# Designing a minibinder for a Lishizhenia rhodanese-related sulfurtransferase

Target, a rhodanese-related sulfurtransferase from Lishizhenia (possibly one domain of it): MGLLQKLFGPKTDFQALKDKGAILLDVRNPGEVKSAGIKAAINIPLQNLSSKEITKLKSKNKPVVCVCASGVRSNMAKSKLKAAGIDAYNGGAWSRMKPYFG

Starting binder: SPLEGFSEEELAKIEAMVDRTLKIVEIEEGRKLSRSLRRRLRRKLRKLVAEYARRNGFPVDEEQRANQAVGFYFIISPMLQ

The predicted pose of the binder on its target:
Amino acid sequence: MGLLQKLFGPKTDFQALKDKGAILLDVRNPGEVKSAGIKAAINIPLQNLSSKEITKLKSKNKPVVCVCASGVRSNMAKSKLKAAGIDAYNGGAWSRMKPYFG
Amino acid sequence: SPLEGFSEEELAKIEAMVDRTLKIVEIEEGRKLSRSLRRRLRRKLRKLVAEYARRNGFPVDEEQRANQAVGFYFIISPMLQ
């Protein structure tokens, strides 16, 4: 199964990423974010994560932690950012990042 | 049977992963699944989760559980069309 994520490897240290100034990127649609979210997050819906937006993110030269409702869209966002050379991580459901970012 | 040989504790882990993956489907679809579709997905997911666990063991922390559920979502997503 080439699509399954591997279960091994080091656990992501989200506190360390926050301490390094990581950007929290919420890729949910605005309606989802309006009802609940983390105030510190930048919201760019996944479908709007253009090369222009990615270039702006890359210029900040910080790690990026991607979140969404379930982890699905944020996994896609992470892959897209990593392909552009950004140090990107999947934080999964946005609420998982509250202890670190909000 | 894809579930043959698992302990009660392991069967509970399989079912929990199935439930978690189905919840992801409902979140991403923005609605509840029909009873028929949910049943078909559950059967497929039980097989996938069990087969994966035989080869790789069970996830040991929340990050692994979350990542595995997303992986299973992508495998079964063609059935959603």
């Amino acid at each position: 199964m080439g699509l399954l994520q591997k279960l091994f490897g080091p656990k992501t240290d989200f506190q360390a990423l926050k301490d390094k100034g990581a950007i929290l990127l919420d890729v949910r649609n605005p309606g989802e974010v309006k009802s609940a979210g983390i105030k510190a997050a930048i919201n760019i819906p996944l479908q709007n994560l253009s090369s222009k937006e990615i270039t702006k993110l890359k210029s900040k030269n910080k790690p990026v932690v991607c979140v969404c409702a379930s982890g699905v869209r944020s996994n896609m966002a992470k892959s897209k950012l990593k392909a552009a050379g950004i140090d990107a991580y999947n934080g999964g459901a946005w609420s998982r990042m509250k202890p670190y970012f909000g | 049977s894809p579930l043959e040989g698992f302990s009660e504790e392991e069967l509970a882990k399989i079912e929990a992963m199935v439930d978690r993956t189905l919840k992801i489907v409902e979140i991403e679809e923005g609605r509840k699944l029909s009873r028929s579709l949910r049943r078909r997905l559950r059967r497929k997911l039980r097989k996938l989760v069990a087969e994966y666990a035989r080869r790789n063991g069970f996830p040991v922390d929340e990050e692994q559980r979350a990542n595995q559920a997303v992986g299973f979502y992508f495998i079964i997503s063609p059935m959603l069309q």

Nothing here was measured: every structure and every effect on binding is a model's prediction.

## Step 1

The binder's Val70 rests on the target's Gly71, Val72 and Asn75, its Tyr73 on target Val72 and its Ile75 on target Leu4, while its Pro59 has no regular partner. What do P59A, V70L, Y73H and I75V together do to predicted affinity?

They lower it sharply against the starting design, and the binder cannot be placed reliably. Reshaping several nonpolar contacts at once may spoil the fit, but no single swap can be blamed. The starting design stays.

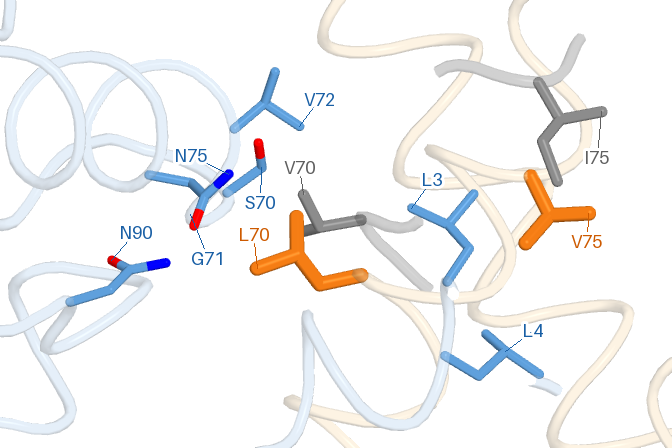
V70L and I75V near target Leu4, Gly71, Val72 and Asn75, with old side chains gray, new ones orange and target residues blue. Only one of the repeated predictions is pictured each time, with dashes for its possible hydrogen bonds; the discussion ignores those that don't recur across predictions.

## Step 2

The binder's Glu63 lies against the target's Thr12 and hydrogen-bonds to it, backbone included. Suppose E63D were present. Would the modelled binder be a poorer one?

Yes, poorer than the starting design, which is kept. Asp63 leaves Thr12 for a salt bridge with target Arg96. Binder Asp61 also pairs with target Lys11, while binder Gln68 loses target Leu7. Aspartate is probably too short to hold Thr12, and the new charge pairs apparently do not compensate.

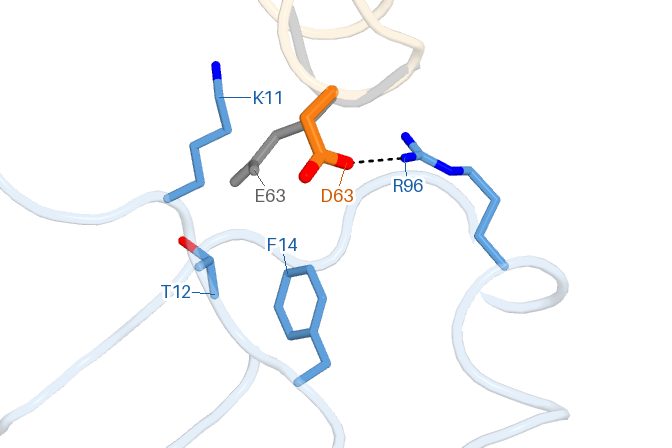
E63D with target Lys11, Thr12, Phe14 and Arg96.

## Step 3

The binder's Ile24, Ile27 and Glu28 meet the target's Ser70. Glu28 hydrogen-bonds to it, leans on target Val72 and forms a salt bridge with target Arg73. Binder Gln68 touches target Leu7. Should I expect I24H, I27V, E28A and Q68K to boost binding?

No, expect a steep decline from the starting design, with no dependable pose, so the swaps are dropped. Alanine can make neither of Glu28's polar interactions, a plausible cause, though the other swaps may contribute.

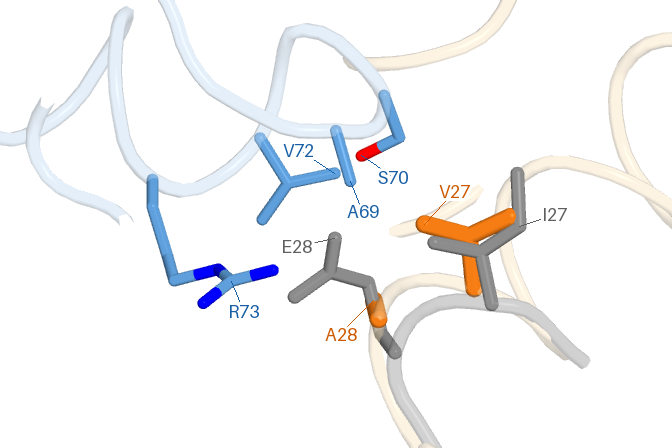
E28A and I27V laid onto the earlier pose, near target Ala69, Ser70, Val72 and Arg73.

## Step 4

The binder's Gln68 touches the target's Leu7, and its Val70 sits on target Gly71, Val72 and Asn75. Binder Gly71 grazes target Leu3 and Leu4, while binder Ala16 makes no lasting contact. Are A16E, Q68M, V70I and G71F likely to harm binding?

No, they are predicted to improve on the start, and this becomes the best design so far. Ile70 keeps valine's partners, and Glu16 stays clear of the target. Met68 brushes target Leu4 and Phe8, binder Phe71 also brushes Phe8, and binder Pro59 settles against Leu4. More nonpolar surface facing the target's greasy N-terminal helix may help, but the credit belongs to the group.

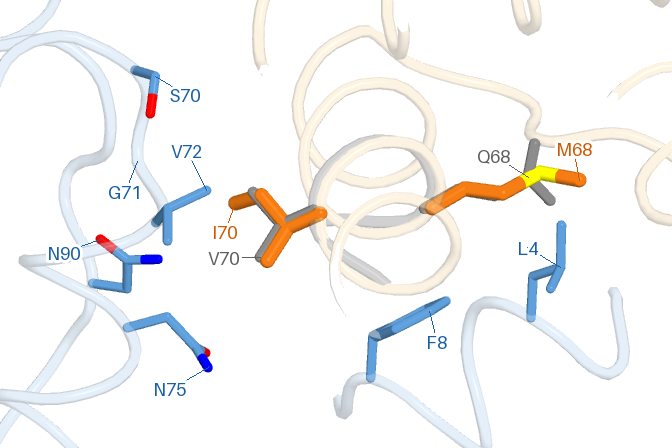
V70I and Q68M near target Leu4, Phe8, Gly71, Val72 and Asn75.

## Step 5

The binder's Phe74 covers the target's Val72 and Met76. How does F74E rate in the prediction: helps, hurts or neutral?

It hurts relative to the step 4 design and is dropped. Glu74 hydrogen-bonds to target Asn75 but gives up the ring's contacts, and the packing around target Leu4, Leu7 and Phe8 rearranges. A charged group is probably a poor cover for valine and methionine.

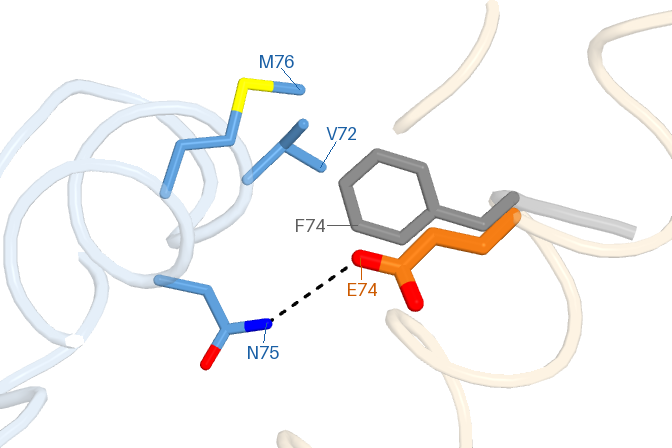
F74E with target Val72, Asn75 and Met76.

## Step 6

The binder's Glu62, in its third helix, has no persistent contact with the target. Following E62M, how does predicted binding compare with the best design so far?

It is much worse, and the swap is discarded. Met62 makes no lasting contact either, so the contacts do not explain the drop. The acid might matter through longer-range attraction to this positively charged target.

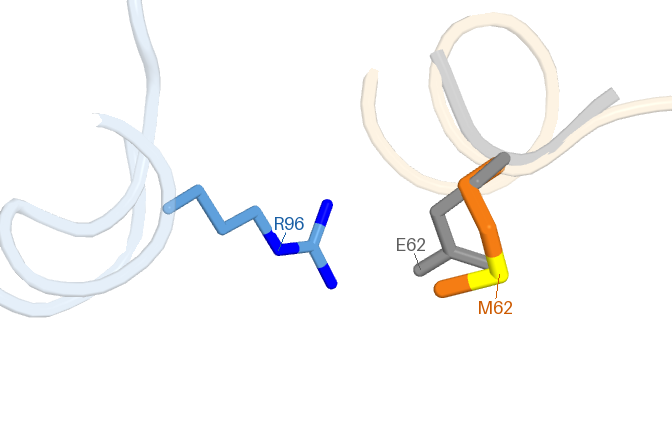
E62M with target Arg96.

## Step 7

The binder's Ile27 lies against the target's Ala69 and Ser70, and its Pro59 against target Leu4. Binder Ala66 just reaches target Arg96, and binder Glu62 has no fixed partner. What do I27Q, P59W, E62Y and A66W do to computed affinity?

They lower it greatly, leaving no trustworthy pose, and the step 4 design stands. The large rings may crowd the interface, but the set also removes Glu62, whose replacement alone was costly in step 6.

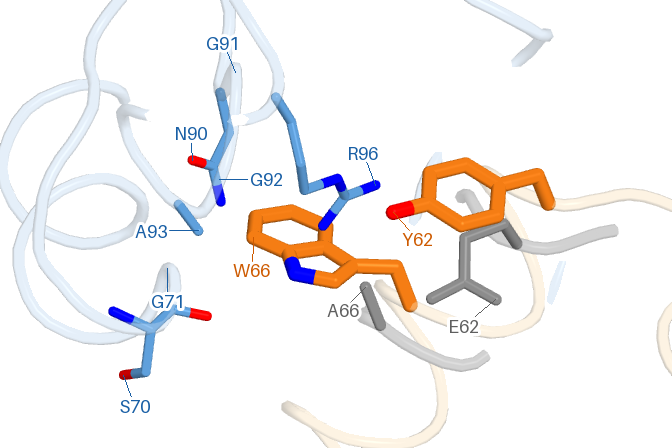
A66W and E62Y near target Ser70, Asn90, Gly92 and Arg96.

## Step 8

In the binder's loop, Gly57 skims the target's Leu4 and Pro59 rests on it. Binder Ala66 grazes target Arg96, while binder Glu62 has no regular contact. Suppose G57M, P59W, E62D and A66Q were present. Would predicted binding be poorer?

Yes, poorer than the best design so far, which is kept. Gln66 lies against target Gly92 and Arg96, hydrogen-bonding to the latter, and Asp62 brushes Arg96. Neither Met57 nor Trp59 holds on to Leu4. Glycine and proline often set a loop's shape, so losing them may outweigh the new contacts, though no swap is isolated.

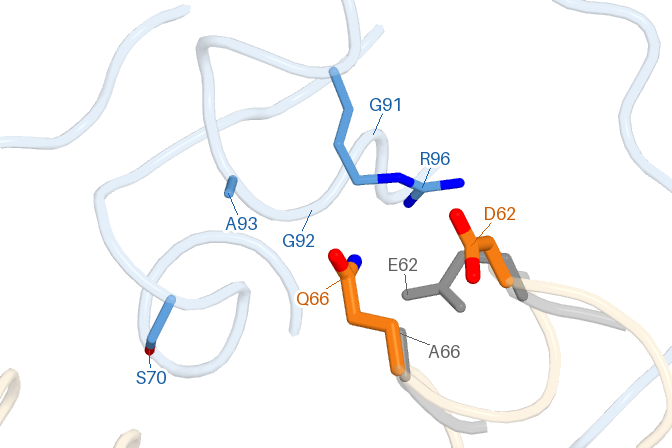
A66Q and E62D near target Gly92, Ala93 and Arg96.

## Step 9

The ring of the binder's Phe74 spans the target's Val72 and Met76. Should I expect F74L to boost binding?

No, a decline from the step 4 design is expected, so phenylalanine stays. Leu74 only grazes Met76 and no longer holds Val72, while contacts shift along the target's N-terminal helix. Taken with F74E, this suggests that being nonpolar is not enough here and the ring's breadth matters.

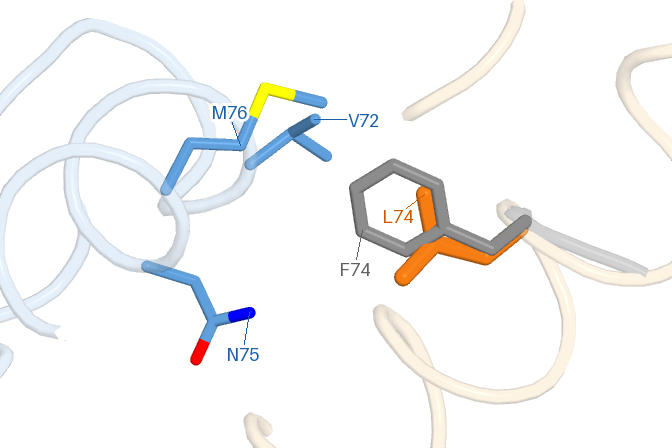
F74L with target Val72, Asn75 and Met76.

## Step 10

The binder's Ile27 meets the target's Ala69 and Ser70, its Asn67 meets target Phe8, and its Phe74 meets target Val72 and Met76. Binder Ala66 lightly touches target Arg96. Are I27G, A66F, N67A and F74D likely to be harmful?

Yes, the prediction falls far below the best design so far, with no settled pose, and the set is dropped. Losing Phe74 was already unfavorable alone, and glycine both removes packing and tends to loosen a helix. Their shares cannot be separated.

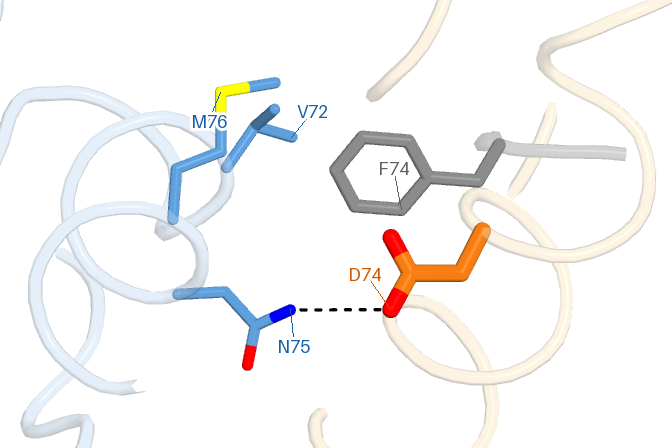
F74D with target Val72, Asn75 and Met76.

## Step 11

The binder's Glu28 engages the target's Ser70, Val72 and Arg73. Binder Asp61 skims target Lys11, binder Asn67 leans on target Phe8, and binder Arg20 has no lasting partner. Are R20F, E28M, D61S and N67A predicted to help, hurt or be neutral?

They hurt badly, and the step 4 design remains. No reliable placement emerges. Methionine cannot form a salt bridge with Arg73, which could account for the fall, although the other swaps cloud the picture.

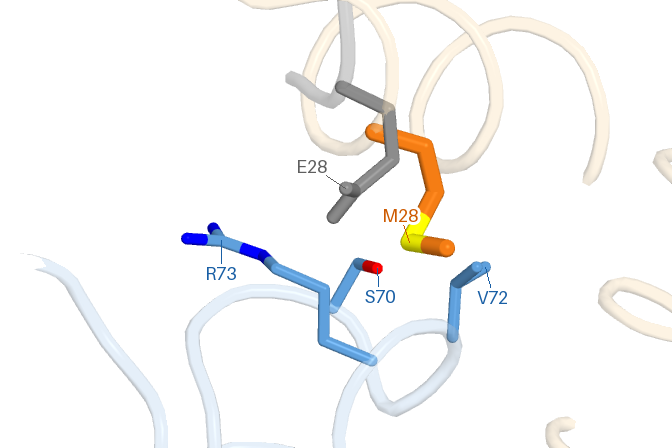
E28M laid onto the earlier pose, with target Ser70, Val72 and Arg73.

## Step 12

The binder's loop residue Asp61 makes only glancing contact with the target's Lys11. After D61Q, how does modelled binding compare with the best design so far?

It is worse, so aspartate stays. Gln61 still grazes Lys11, but binder Pro59, Asn67 and Ile70 lose target Leu4, Phe8 and Asn75, respectively. Binder Tyr52 picks up Phe8 and binder Phe71 picks up Leu4. The aspartate may help through its charge, or by steadying the start of the binder's third helix.

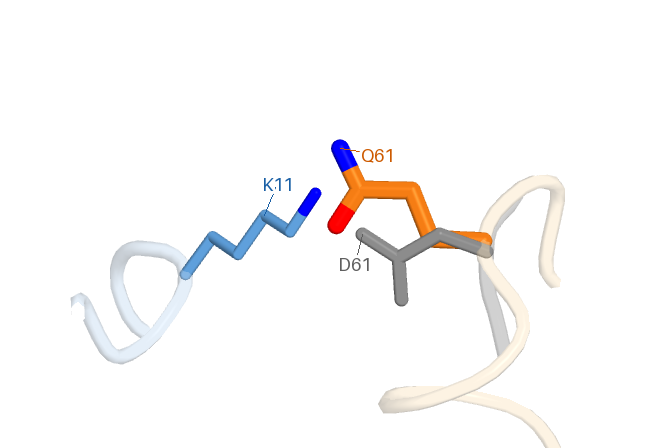
D61Q with target Lys11.

## Step 13

The binder's Glu28 hydrogen-bonds to the target's Ser70, touches target Val72 and pairs with target Arg73. What does E28Q do to predicted affinity?

It lowers it drastically against the step 4 design, and the swap is dropped. The model finds no convincing pose. Glutamine has nearly the same size and can still hydrogen-bond, so the missing negative charge opposite Arg73 is the likely cause.

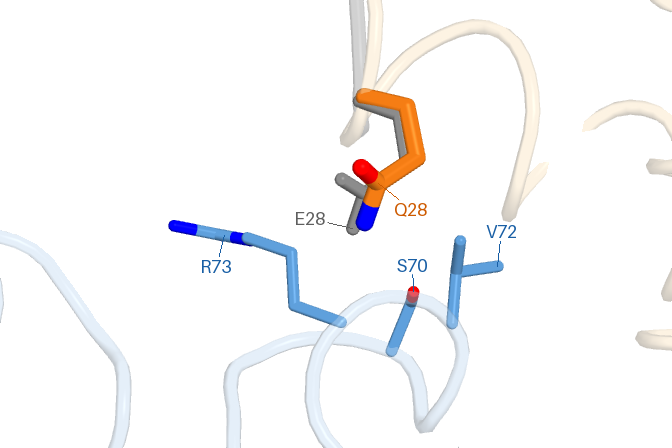
E28Q laid onto the earlier pose, with target Ser70, Val72 and Arg73.

## Step 14

The binder's Asn56, in its second helix, rests against the target's Leu3. Suppose N56Q were present. Would the computed binding be poorer?

No, about as good as before, and the step 4 design is retained. Gln56 lies against target Leu4 instead, while binder Pro59 loses that residue. One modest contact seems to be traded for another.

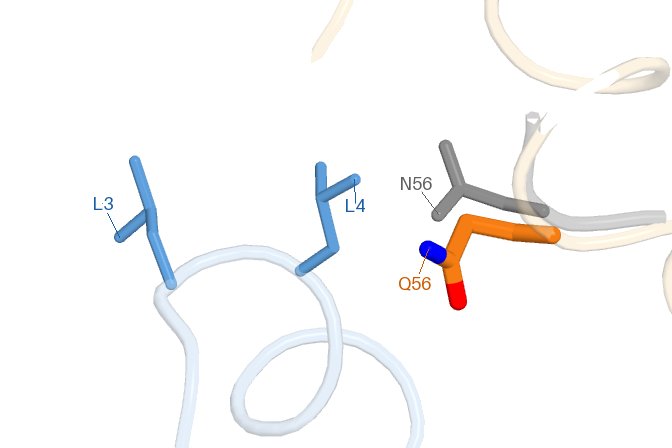
N56Q with target Leu3 and Leu4.

## Step 15

The binder's Ile70 nestles against the target's Gly71, Val72 and Asn75. Should I expect I70Q to boost binding?

No, expect a large decline from the best design so far, so isoleucine stays. Gln70 keeps Gly71 and hydrogen-bonds to target Asn90, but loses Val72 and Asn75. The pose shifts, and binder Pro59, Asn67 and Phe74 lose target Leu4, Phe8 and Val72, respectively. This spot appears to need a compact nonpolar side chain to seat the helix.

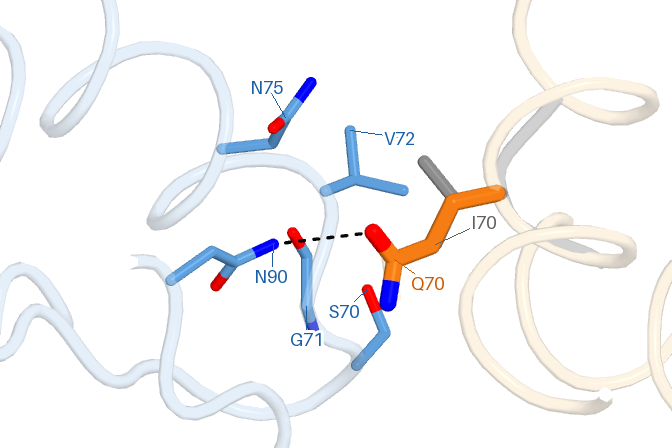
I70Q with target Ser70, Gly71, Val72, Asn75 and Asn90.

## Step 16

The binder's Glu28 reaches past the target's Ser70 and Val72, contacting both, to a salt bridge with target Arg73. Is E28D likely to be harmful?

Yes, it is predicted to bind far worse than the step 4 design and is discarded. Asp28 keeps the Ser70 hydrogen bond and the Val72 contact, and binder Tyr52 gains target Leu7, but the salt bridge is gone. Together with E28Q, this suggests the position needs both the charge and the reach of glutamate.

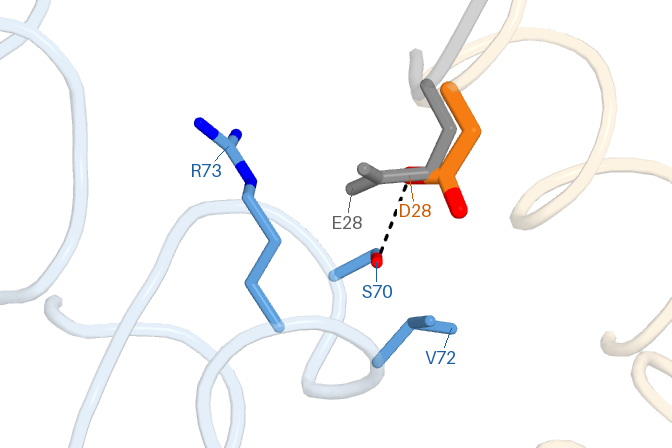
E28D with target Ser70, Val72 and Arg73.

## Step 17

The binder's Asp61 sits at the edge of the interface, brushing the target's Lys11. How does D61V rate in the model: helps, hurts or neutral?

It hurts severely, and the best design so far is unchanged. Val61 has no stable contact and the pose moves. Binder Pro59 and Asn67 lose target Leu4 and Phe8, while binder Tyr52 gains target Leu7. As with D61Q, the charge is lost, and a branched nonpolar residue may suit this loop even less.

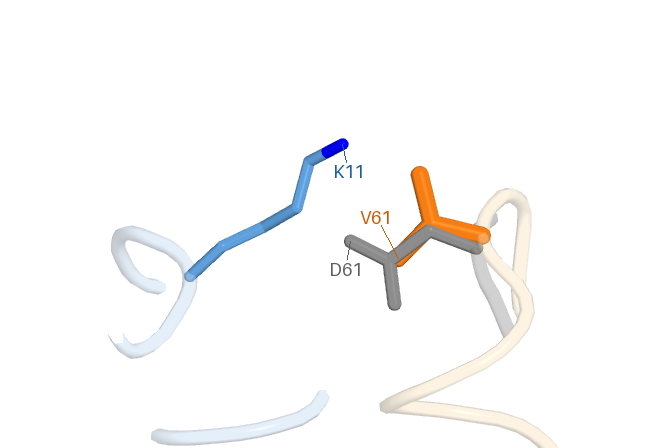
D61V with target Lys11.

## Step 18

The binder's Ile27 touches the target's Ala69 and Ser70, and its Glu28 engages target Ser70, Val72 and Arg73. Binder Phe58 skims target Leu4, and binder Phe74 covers target Val72 and Met76. Following I27F, E28R, F58I and F74P, how does predicted binding compare with the step 4 design?

It is far worse, with no credible pose, and the set is dropped. Arg28 would put a positive charge opposite Arg73, and Pro74 would remove the ring and probably kink the helix. Either could contribute, as could the other swaps.

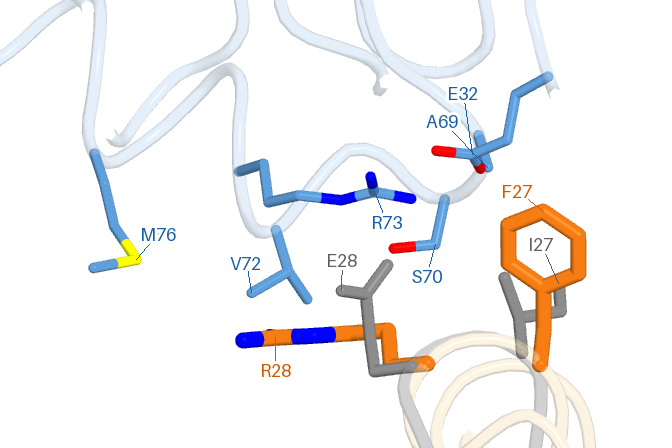
E28R and I27F laid onto the earlier pose, near target Ala69, Ser70, Val72 and Arg73.

## Step 19

The binder's Ile70, introduced in step 4, contacts the target's Gly71, Val72 and Asn75. What does I70V do to predicted affinity?

It raises it above the step 4 design, and the swap is kept. Val70 holds the same partners, and binder Phe74 now reaches target Asn75 too. The smaller side chain may let the helix sit closer. This also suggests that the gain in step 4 came from the swaps accompanying V70I.

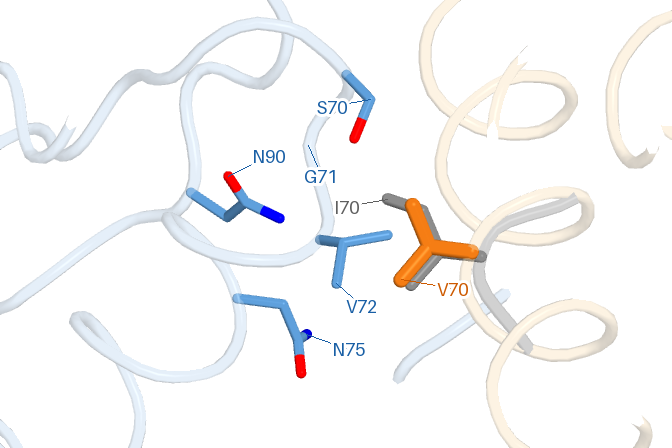
I70V with target Ser70, Gly71, Val72, Asn75 and Asn90.

## What does this target want from a binder?

The best design overall comes from step 19 and carries A16E, Q68M and G71F relative to the start. It is predicted to bind better than the starting design, with a confidently modelled interface.

Final binder: SPLEGFSEEELAKIEEMVDRTLKIVEIEEGRKLSRSLRRRLRRKLRKLVAEYARRNGFPVDEEQRANMAVFFYFIISPMLQ

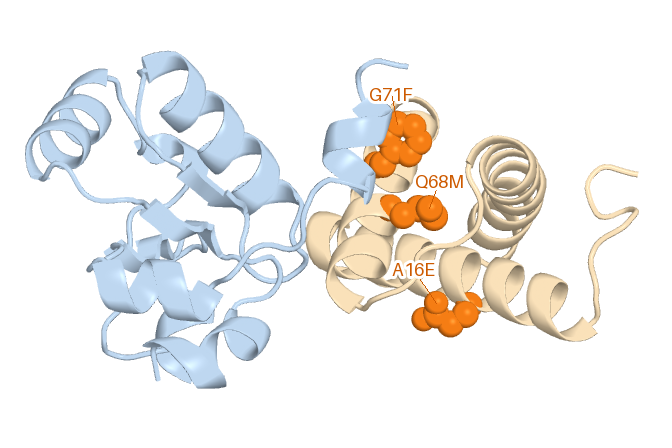
The final complex, with the target pale blue, the binder pale orange and side chains that differ from the start as orange spheres.

The predictions favor a close fit around the target's Ser70 to Met76. At binder position 28 they want glutamate, long and charged enough to pair with target Arg73. At binder position 70 they want a small nonpolar side chain, with valine ahead of isoleucine and glutamine far behind isoleucine. At binder position 74 they want phenylalanine's broad ring over target Val72, Asn75 and Met76. Binder Ile24 and Ile27 rest on target Ser70 and binder Tyr73 on target Val72, though none was changed alone.

On the target's N-terminal helix, the favored design sets Tyr52 against target Leu4 and Leu7, Asn56 against target Leu4 and Met68 against target Phe8. Glutamine is tolerated at binder position 56, and the individual worth of Glu16, Met68 and Phe71 is unresolved.

The predictions also favor keeping the binder's acidic run: Glu63 for its hydrogen bonding to target Thr12, and Asp61 and Glu62 despite little direct contact. They argue against shortening binder Glu28 or Glu63, neutralizing binder positions 28, 61 or 62, and trading nonpolar packing at binder positions 70 or 74 for a new hydrogen bond.